The target is a HEPN domain protein from the Patescibacteria group.

Target sequence: MTEKETRGAVKYWEITAKRDYDTMLGLFKIKRYPESLFFGHIVLEKTLKGLVVQETGEQAPFTHDLIRLAKLTKISLNKNELDLLKTISAFNIRARYPEQKLKLYKICTEKYTKDKLEKITKLYKSLCQNQKQ

Starting binder sequence: QDSAEEREQLLMQMEAVDDEAEKILKSGGGVDEDEIIELMFKIVFLEDKLEDVMEESGMPLTEEQWKKMEKLDEVYALFQKKLVAQYENQ

Predicted starting complex, target first:
Amino acid sequence: MTEKETRGAVKYWEITAKRDYDTMLGLFKIKRYPESLFFGHIVLEKTLKGLVVQETGEQAPFTHDLIRLAKLTKISLNKNELDLLKTISAFNIRARYPEQKLKLYKICTEKYTKDKLEKITKLYKSLCQNQKQ
Amino acid sequence: QDSAEEREQLLMQMEAVDDEAEKILKSGGGVDEDEIIELMFKIVFLEDKLEDVMEESGMPLTEEQWKKMEKLDEVYALFQKKLVAQYENQ
């Protein structure tokens, strides 16, 4: 990709991640806890894809694996950040089926969800500091 | 299935989502919170699928296809505002 095309693609991922981050926060405030965590996964995936495009200068890779995306960015993540990515991988929208939703509701208490969203927000903002202007 | 056929099917689904959104917005009164949230998930899911097709094929969207994505983003923004307004009024 050209340098201009790369910047455009990175901006797309950044803007849409920010859009979905606001939705994540809104869903928590209306007590839609599993839905909020699904959007948290979306936010981190898009942010990581944007950083992969920035690192490689190429189109985002065809993968939804957060750990694989994180490795492709070549950004060092600490153990807590990696553990967060492993935990939230269960909230992939591609595995969101109505009958499986009930199991997720049972673990997504306000306390559990707030704890995970605080960690997601911290990682999201940290990753945003790696975005070049 | 080939990339062109998959793109066409996804764009038809995007048009159906636009039609569903218009019905919800025109129904008046209190919009069902579940309908807002499920429509927002449908939009994100369709955007994700179209992104996958682009990434897998290496082919960019046409200008017409980008316009359809922009319409979905406008619908998303409207529903996001409705979601926000619900908790601000609590």

All structures and binding effects described here are computed, and none has been measured.

Problem: How do E33W, V44M and E56Y, made together in helix 2, affect the starting binder?

Solution: The variant is predicted to bind far more weakly. W33 still rests against target I30 but cannot keep the glutamate's salt bridge to R32. M44 reaches target F38 as well as F39 and I42, while Y56 loses hold of target F62. The binder also shifts, breaking the bridge from its E38 to target R96. No single substitution can be blamed, and the starting design remains the parent sequence.

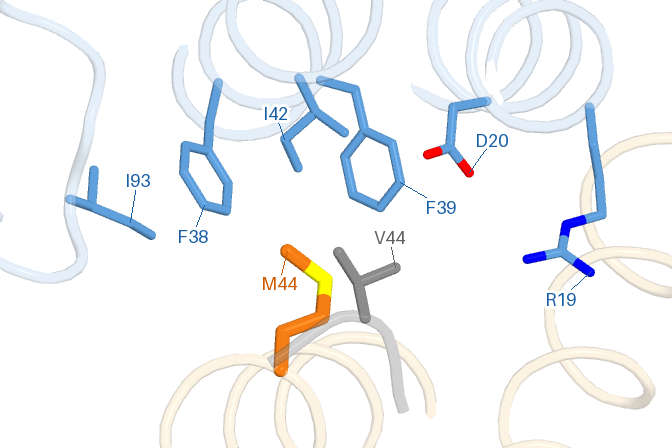
V44M near target F38, F39 and I42, with the old side chain gray, the new one orange and target residues blue. The close-ups each come from a single predicted structure, whose polar contacts are dashed; the discussion ignores those that don't recur across predictions.

Problem: What does P60L do in the loop between binder helices 2 and 3?

Solution: It is computed to be unfavorable and is dropped. The proline has no stable contact with the target, and leucine only grazes target E5 and Q59. These contacts do not explain the loss, though proline's rigidity may help shape the loop.

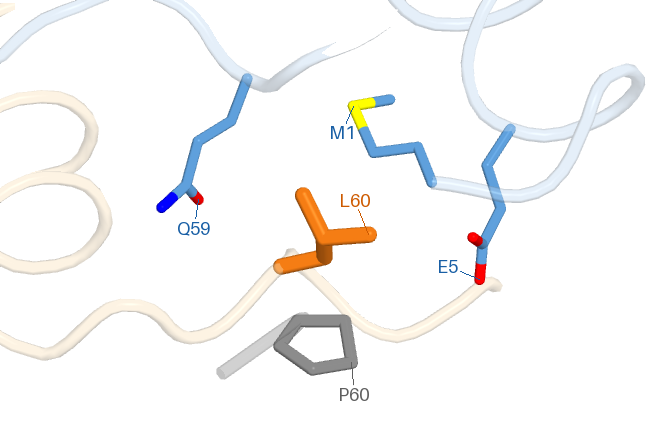
P60L with target M1, E5 and Q59.

Problem: What follows from E38Y in helix 2?

Solution: Much weaker binding is predicted, so the parent sequence stays. E38 forms salt bridges with target R96 and K101, whereas the uncharged tyrosine finds no lasting partner. Elsewhere, binder F41, D52 and E55 lose their links to target R96, H64 and K49, respectively. In this pose, the acid probably helps hold the helix in place.

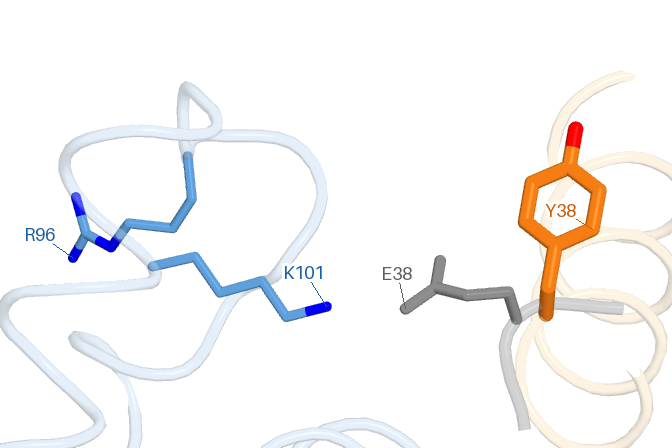
E38Y with target R96 and K101.

Problem: How does Y87L, in helix 3, fare?

Solution: This variant is predicted to bind more weakly and is set aside. Tyrosine lies across target G26, K29 and I30, and leucine keeps only K29 and I30. Glycine leaves an open patch on a helix, which a broad ring plausibly covers better than a shorter, branched side chain.

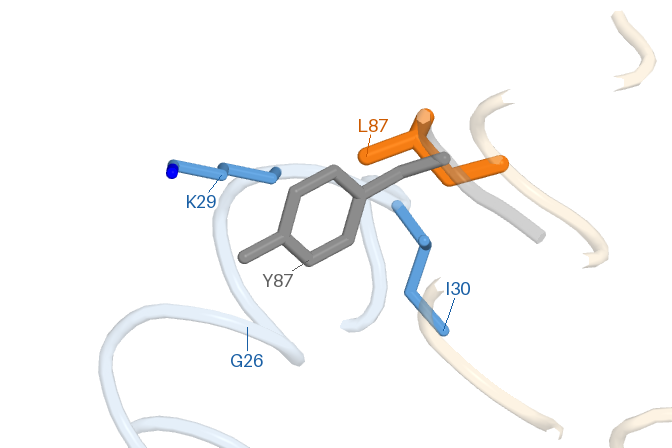
Y87L with target G26, K29 and I30.

Problem: What happens with I24L, E55N and Y76K, one in each binder helix?

Solution: The variant is predicted to bind more tightly and becomes the parent sequence. Y76 lay against target R19 and F39 and hydrogen-bonded to D20 and T23. K76 keeps the F39 contact and forms a salt bridge with D20, a suitable role for a hydrocarbon chain with a positive tip, although target K46 is close.

N55 trades a bridge to target K49 for a hydrogen bond to the A60 backbone and packing against F62. Position 24 has no stable target contact before or after. The pose also shifts, separating binder E38 from target K101, and the gain cannot be assigned to any one substitution.

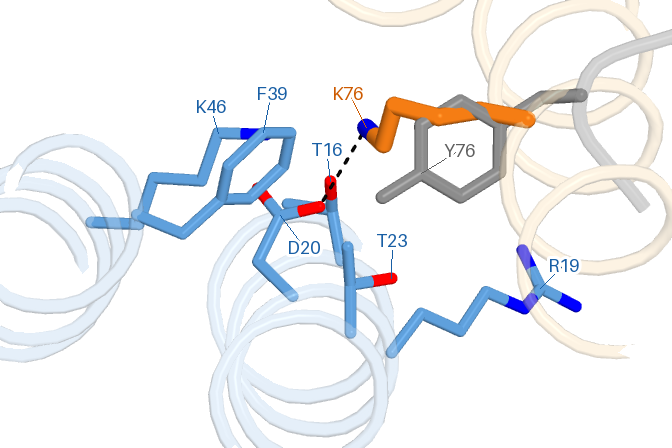
Y76K with target R19, D20, T23, F39 and K46.

Problem: What is the effect of E33D and E38W in helix 2, combined with P60Y in the loop?

Solution: Predicted binding is about the same, and none is kept. The shorter D33 loses the bridge to target R32. W38 gains packing against target Y97 and P98, and Y60 touches target M1 and Q59 where proline touched M1 and E5. Gains and losses may cancel. E38 has already lost its salt bridges in this parent sequence, which may explain why an aromatic replacement is now tolerated.

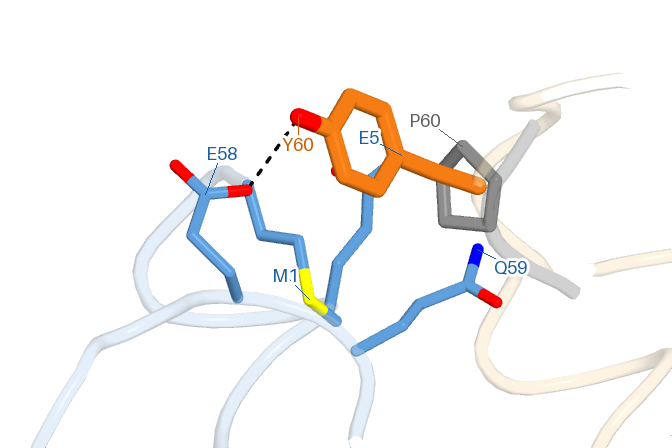
P60Y with target M1, E5, E58 and Q59.

Problem: What does the charge reversal D52R do in helix 2?

Solution: It is computed to be favorable and joins the parent sequence. Both side chains lie against target F62, so the local contacts do not settle why. Arginine's long chain and flat, positive end may suit an aromatic ring better. Farther away, binder P60, W66 and E70 gain contacts with target Q59, G8 and I15, respectively.

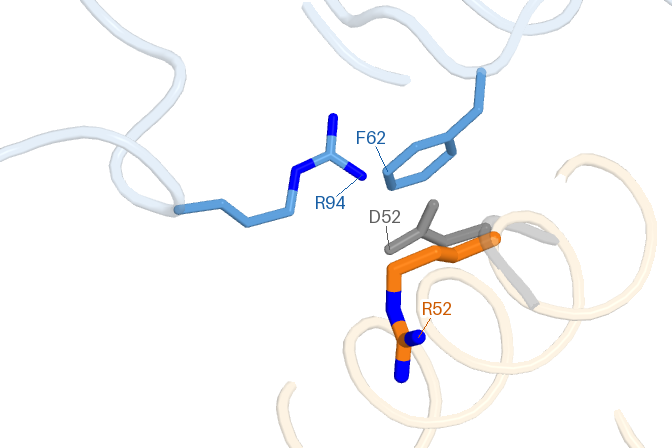
D52R with target F62 and R94.

Problem: How does the binder respond to N89A, at the end of helix 3?

Solution: The substitution is computed to be roughly neutral and is not retained. Neither side chain engages the target. Some contacts rearrange elsewhere, with binder E74 gaining a bridge to target R19 and binder P60 losing its packing, to no clear net effect.

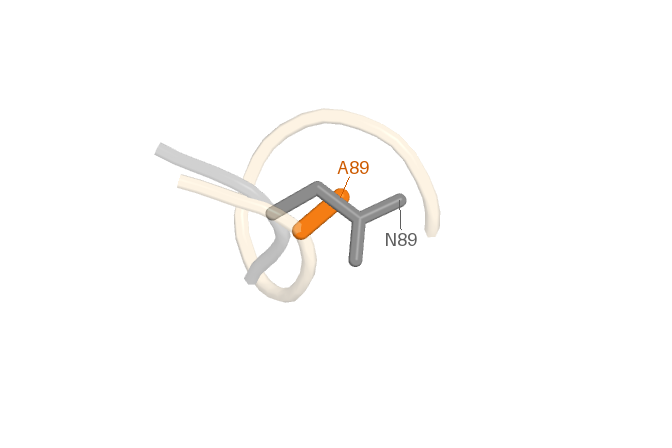
N89A, with no target residue near enough to draw.

Problem: What comes of E70I in helix 3?

Solution: Predicted binding hardly moves, and E70 stays. Isoleucine gives up the salt bridge to target R19 but keeps the backbone hydrogen bond to it, and packs against target Y12 as well as I15. The added nonpolar contact may make up for the lost charge pair.

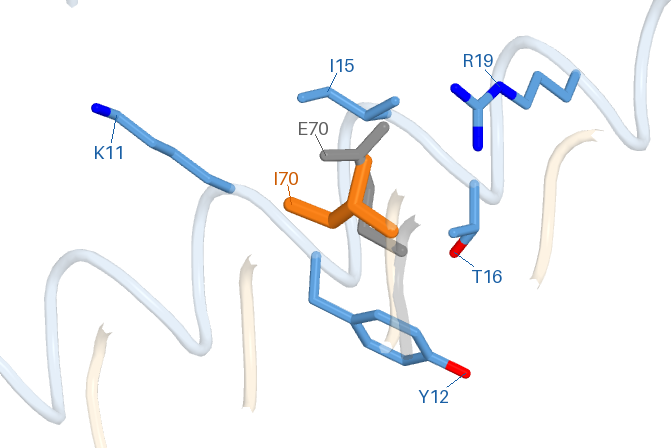
E70I with target Y12, I15 and R19.

Problem: How does K76P, also in helix 3, compare with the parent sequence?

Solution: It is predicted to bind about as tightly and is not adopted. Proline keeps the contact with target F39, losing both the bridge to D20 and the closeness to positively charged K46. Attraction and repulsion may have been nearly balanced for lysine. Proline usually strains a helix, but no net penalty appears here.

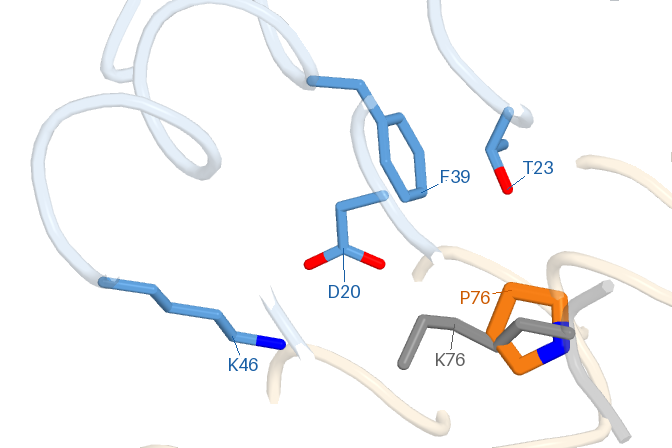
K76P with target D20, T23, F39 and K46.

Problem: What happens when helix 2 carries I37H?

Solution: The change is computed to be strongly unfavorable and is discarded. Isoleucine sits against target L27 and R32, while histidine retains only R32. Along the same helix, V44 loses target F39 and E47 loses its bridge to target K46. A polar ring seems a poor substitute for an aliphatic side chain beside leucine.

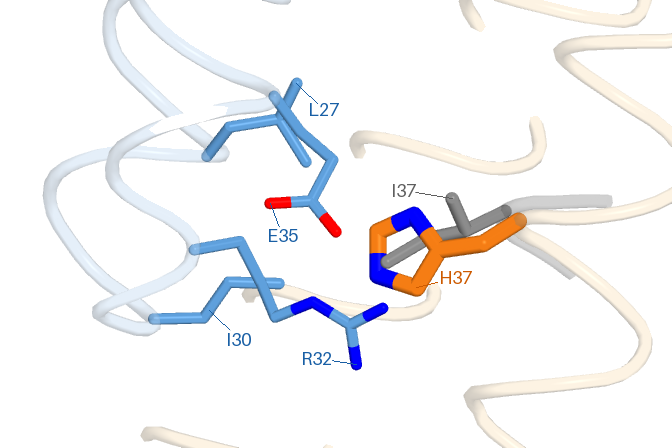
I37H with target L27, I30, R32 and E35.

Problem: What does E51L do, farther along helix 2?

Solution: Little changes in predicted binding, so the parent sequence stands. E51 touches target W13, K49 and F62 and forms a salt bridge with K49, but it also lies near the target's acidic E45. Leucine merely brushes W13 and F62. Relief from repulsion may offset the lost contacts.

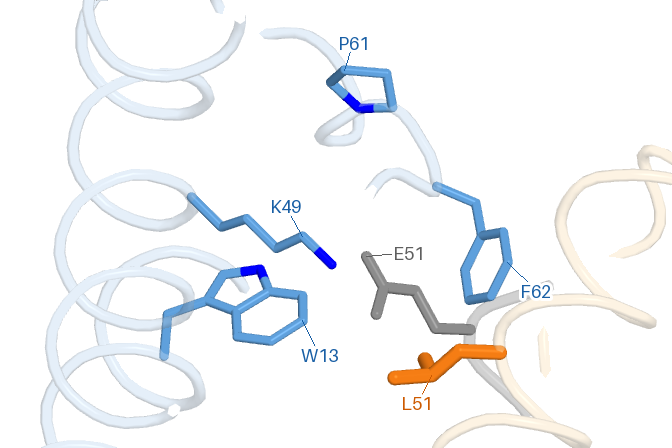
E51L with target W13, K49, P61 and F62.

Problem: How does E33T, early in helix 2, affect binding?

Solution: The computed effect is negligible, and E33 is kept. Threonine loses the salt bridge to target R32 and makes only glancing contact with I30 and R32. That bridge therefore looks dispensable, perhaps because binder D34 also pairs with the same arginine.

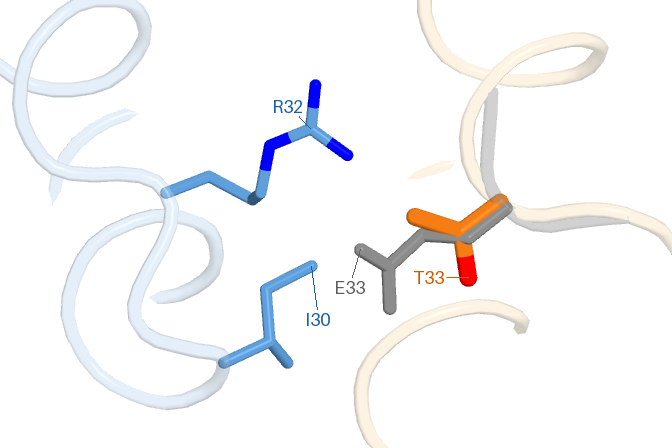
E33T with target I30 and R32.

Problem: What results from D48H and R52Q in helix 2, together with A77K in helix 3?

Solution: This variant is predicted to bind much more weakly and is rejected. H48 hydrogen-bonds to target H64 and removes an acid from beside E45, but forfeits the salt bridge to R94. Q52 still lies against target F62, now without a positive charge. K77 loses alanine's contact with target R19, and nearby binder D73 and K76 lose their links to target K46 and F39, respectively. Any of the substitutions could contribute.

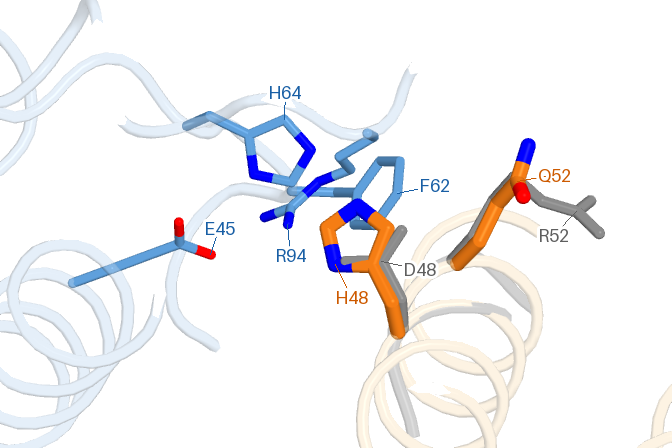
D48H and R52Q with target E45, F62, H64 and R94.

Problem: How do N55I in helix 2, M59H in the loop and D73K in helix 3 fare together?

Solution: They are computed to be about neutral and are not carried forward. I55 stays against target F62, and H59 loses only a faint contact with target Q59. K73 gives up bridges to target R19 and K46, but escapes the aspartate's repulsion from D20 and both packs against and hydrogen-bonds to Y12. These exchanges may balance.

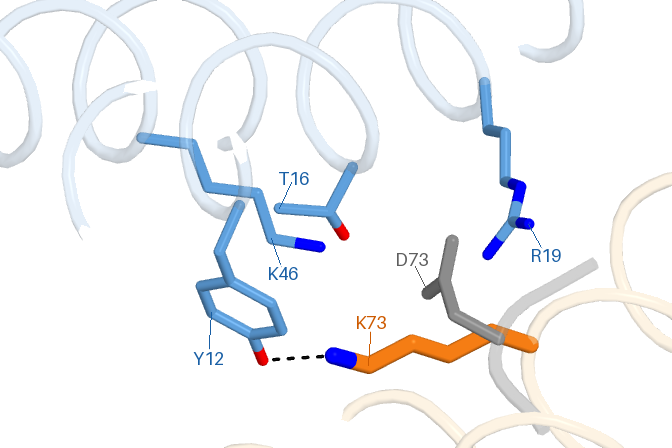
D73K with target Y12, T16, R19 and K46.

Problem: What about F41V and E51W in helix 2, with E70L in helix 3?

Solution: Binding is predicted to stay much the same, leaving the parent sequence in place. The small V41 loses phenylalanine's packing against target E35, F38 and F39 and just reaches I93. W51 keeps only target W13. L70 exchanges target I15 and the R19 salt bridge for Y12, retaining the backbone hydrogen bond. The contacts do not explain why these losses cost so little.

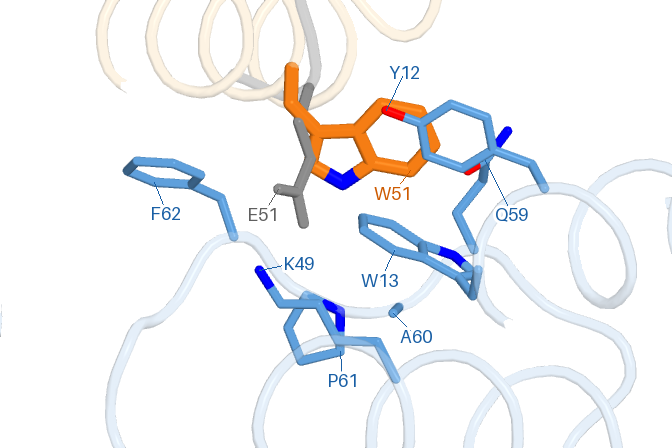
E51W with target Y12, W13, K49 and F62.

Problem: What does the loop substitution M59Q do?

Solution: It makes essentially no computed difference and is not kept. Methionine only skims target Q59, and the binder's new glutamine has no stable partner, so there seems to be little at stake.

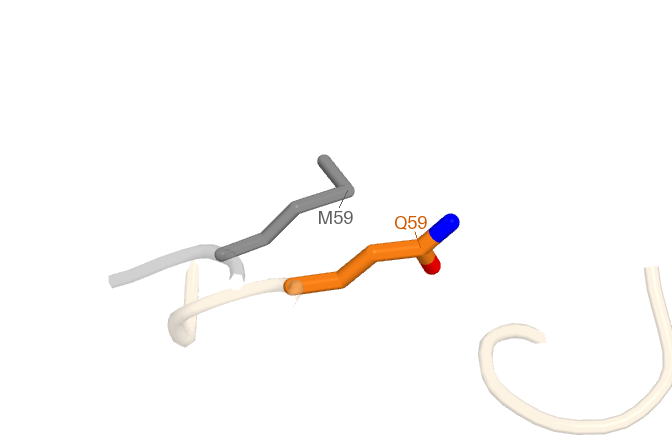
M59Q, with no target residue close enough to show.

The best design overall carries I24L, D52R, E55N and Y76K. It is predicted to bind more tightly than the starting binder, and its interface is modelled with confidence.

Final binder sequence: QDSAEEREQLLMQMEAVDDEAEKLLKSGGGVDEDEIIELMFKIVFLEDKLERVMNESGMPLTEEQWKKMEKLDEVKALFQKKLVAQYENQ

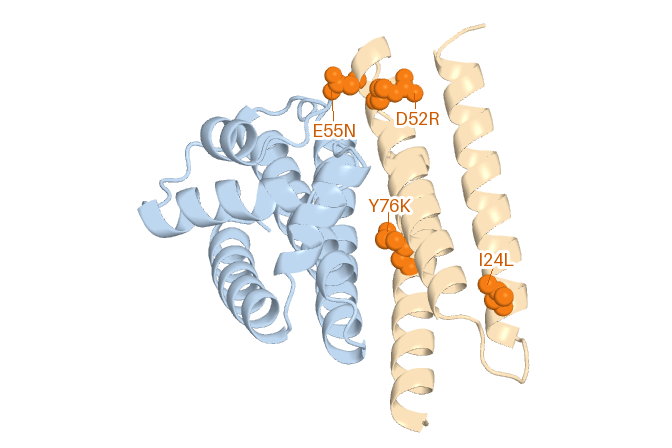
The final complex, with the target pale blue, the binder pale orange and the side chains that differ from the start as orange spheres.

The predictions favor a binder that meets this target with helices 2 and 3, combining nonpolar packing with complementary charges. The clearest preferences are an aliphatic side chain at position 37 against target L27, tyrosine over leucine at 87 near target I30, and arginine over aspartate at 52 beside target F62. In the final model, binder M40, F41 and V44 cover the patch around target F39, and binder W66 and M69 meet target Y12. Binder acids D34, E47 and D48 pair with target R32, K46 and R94, respectively, though their individual worth is untested. N55 and K76 are favored as part of a group with L24, and the charge at 76 appears replaceable.

Binder positions 33, 51, 59, 70 and 89 each tolerate a lone substitution, so a salt bridge in a model is not necessarily one the binder needs. The predictions argue against histidine at 37 and against the combinations E33W, V44M and E56Y or D48H, R52Q and A77K. In the starting pose, they also disfavor leucine at 60 and replacing the acid at 38 while it pairs with target R96 and K101.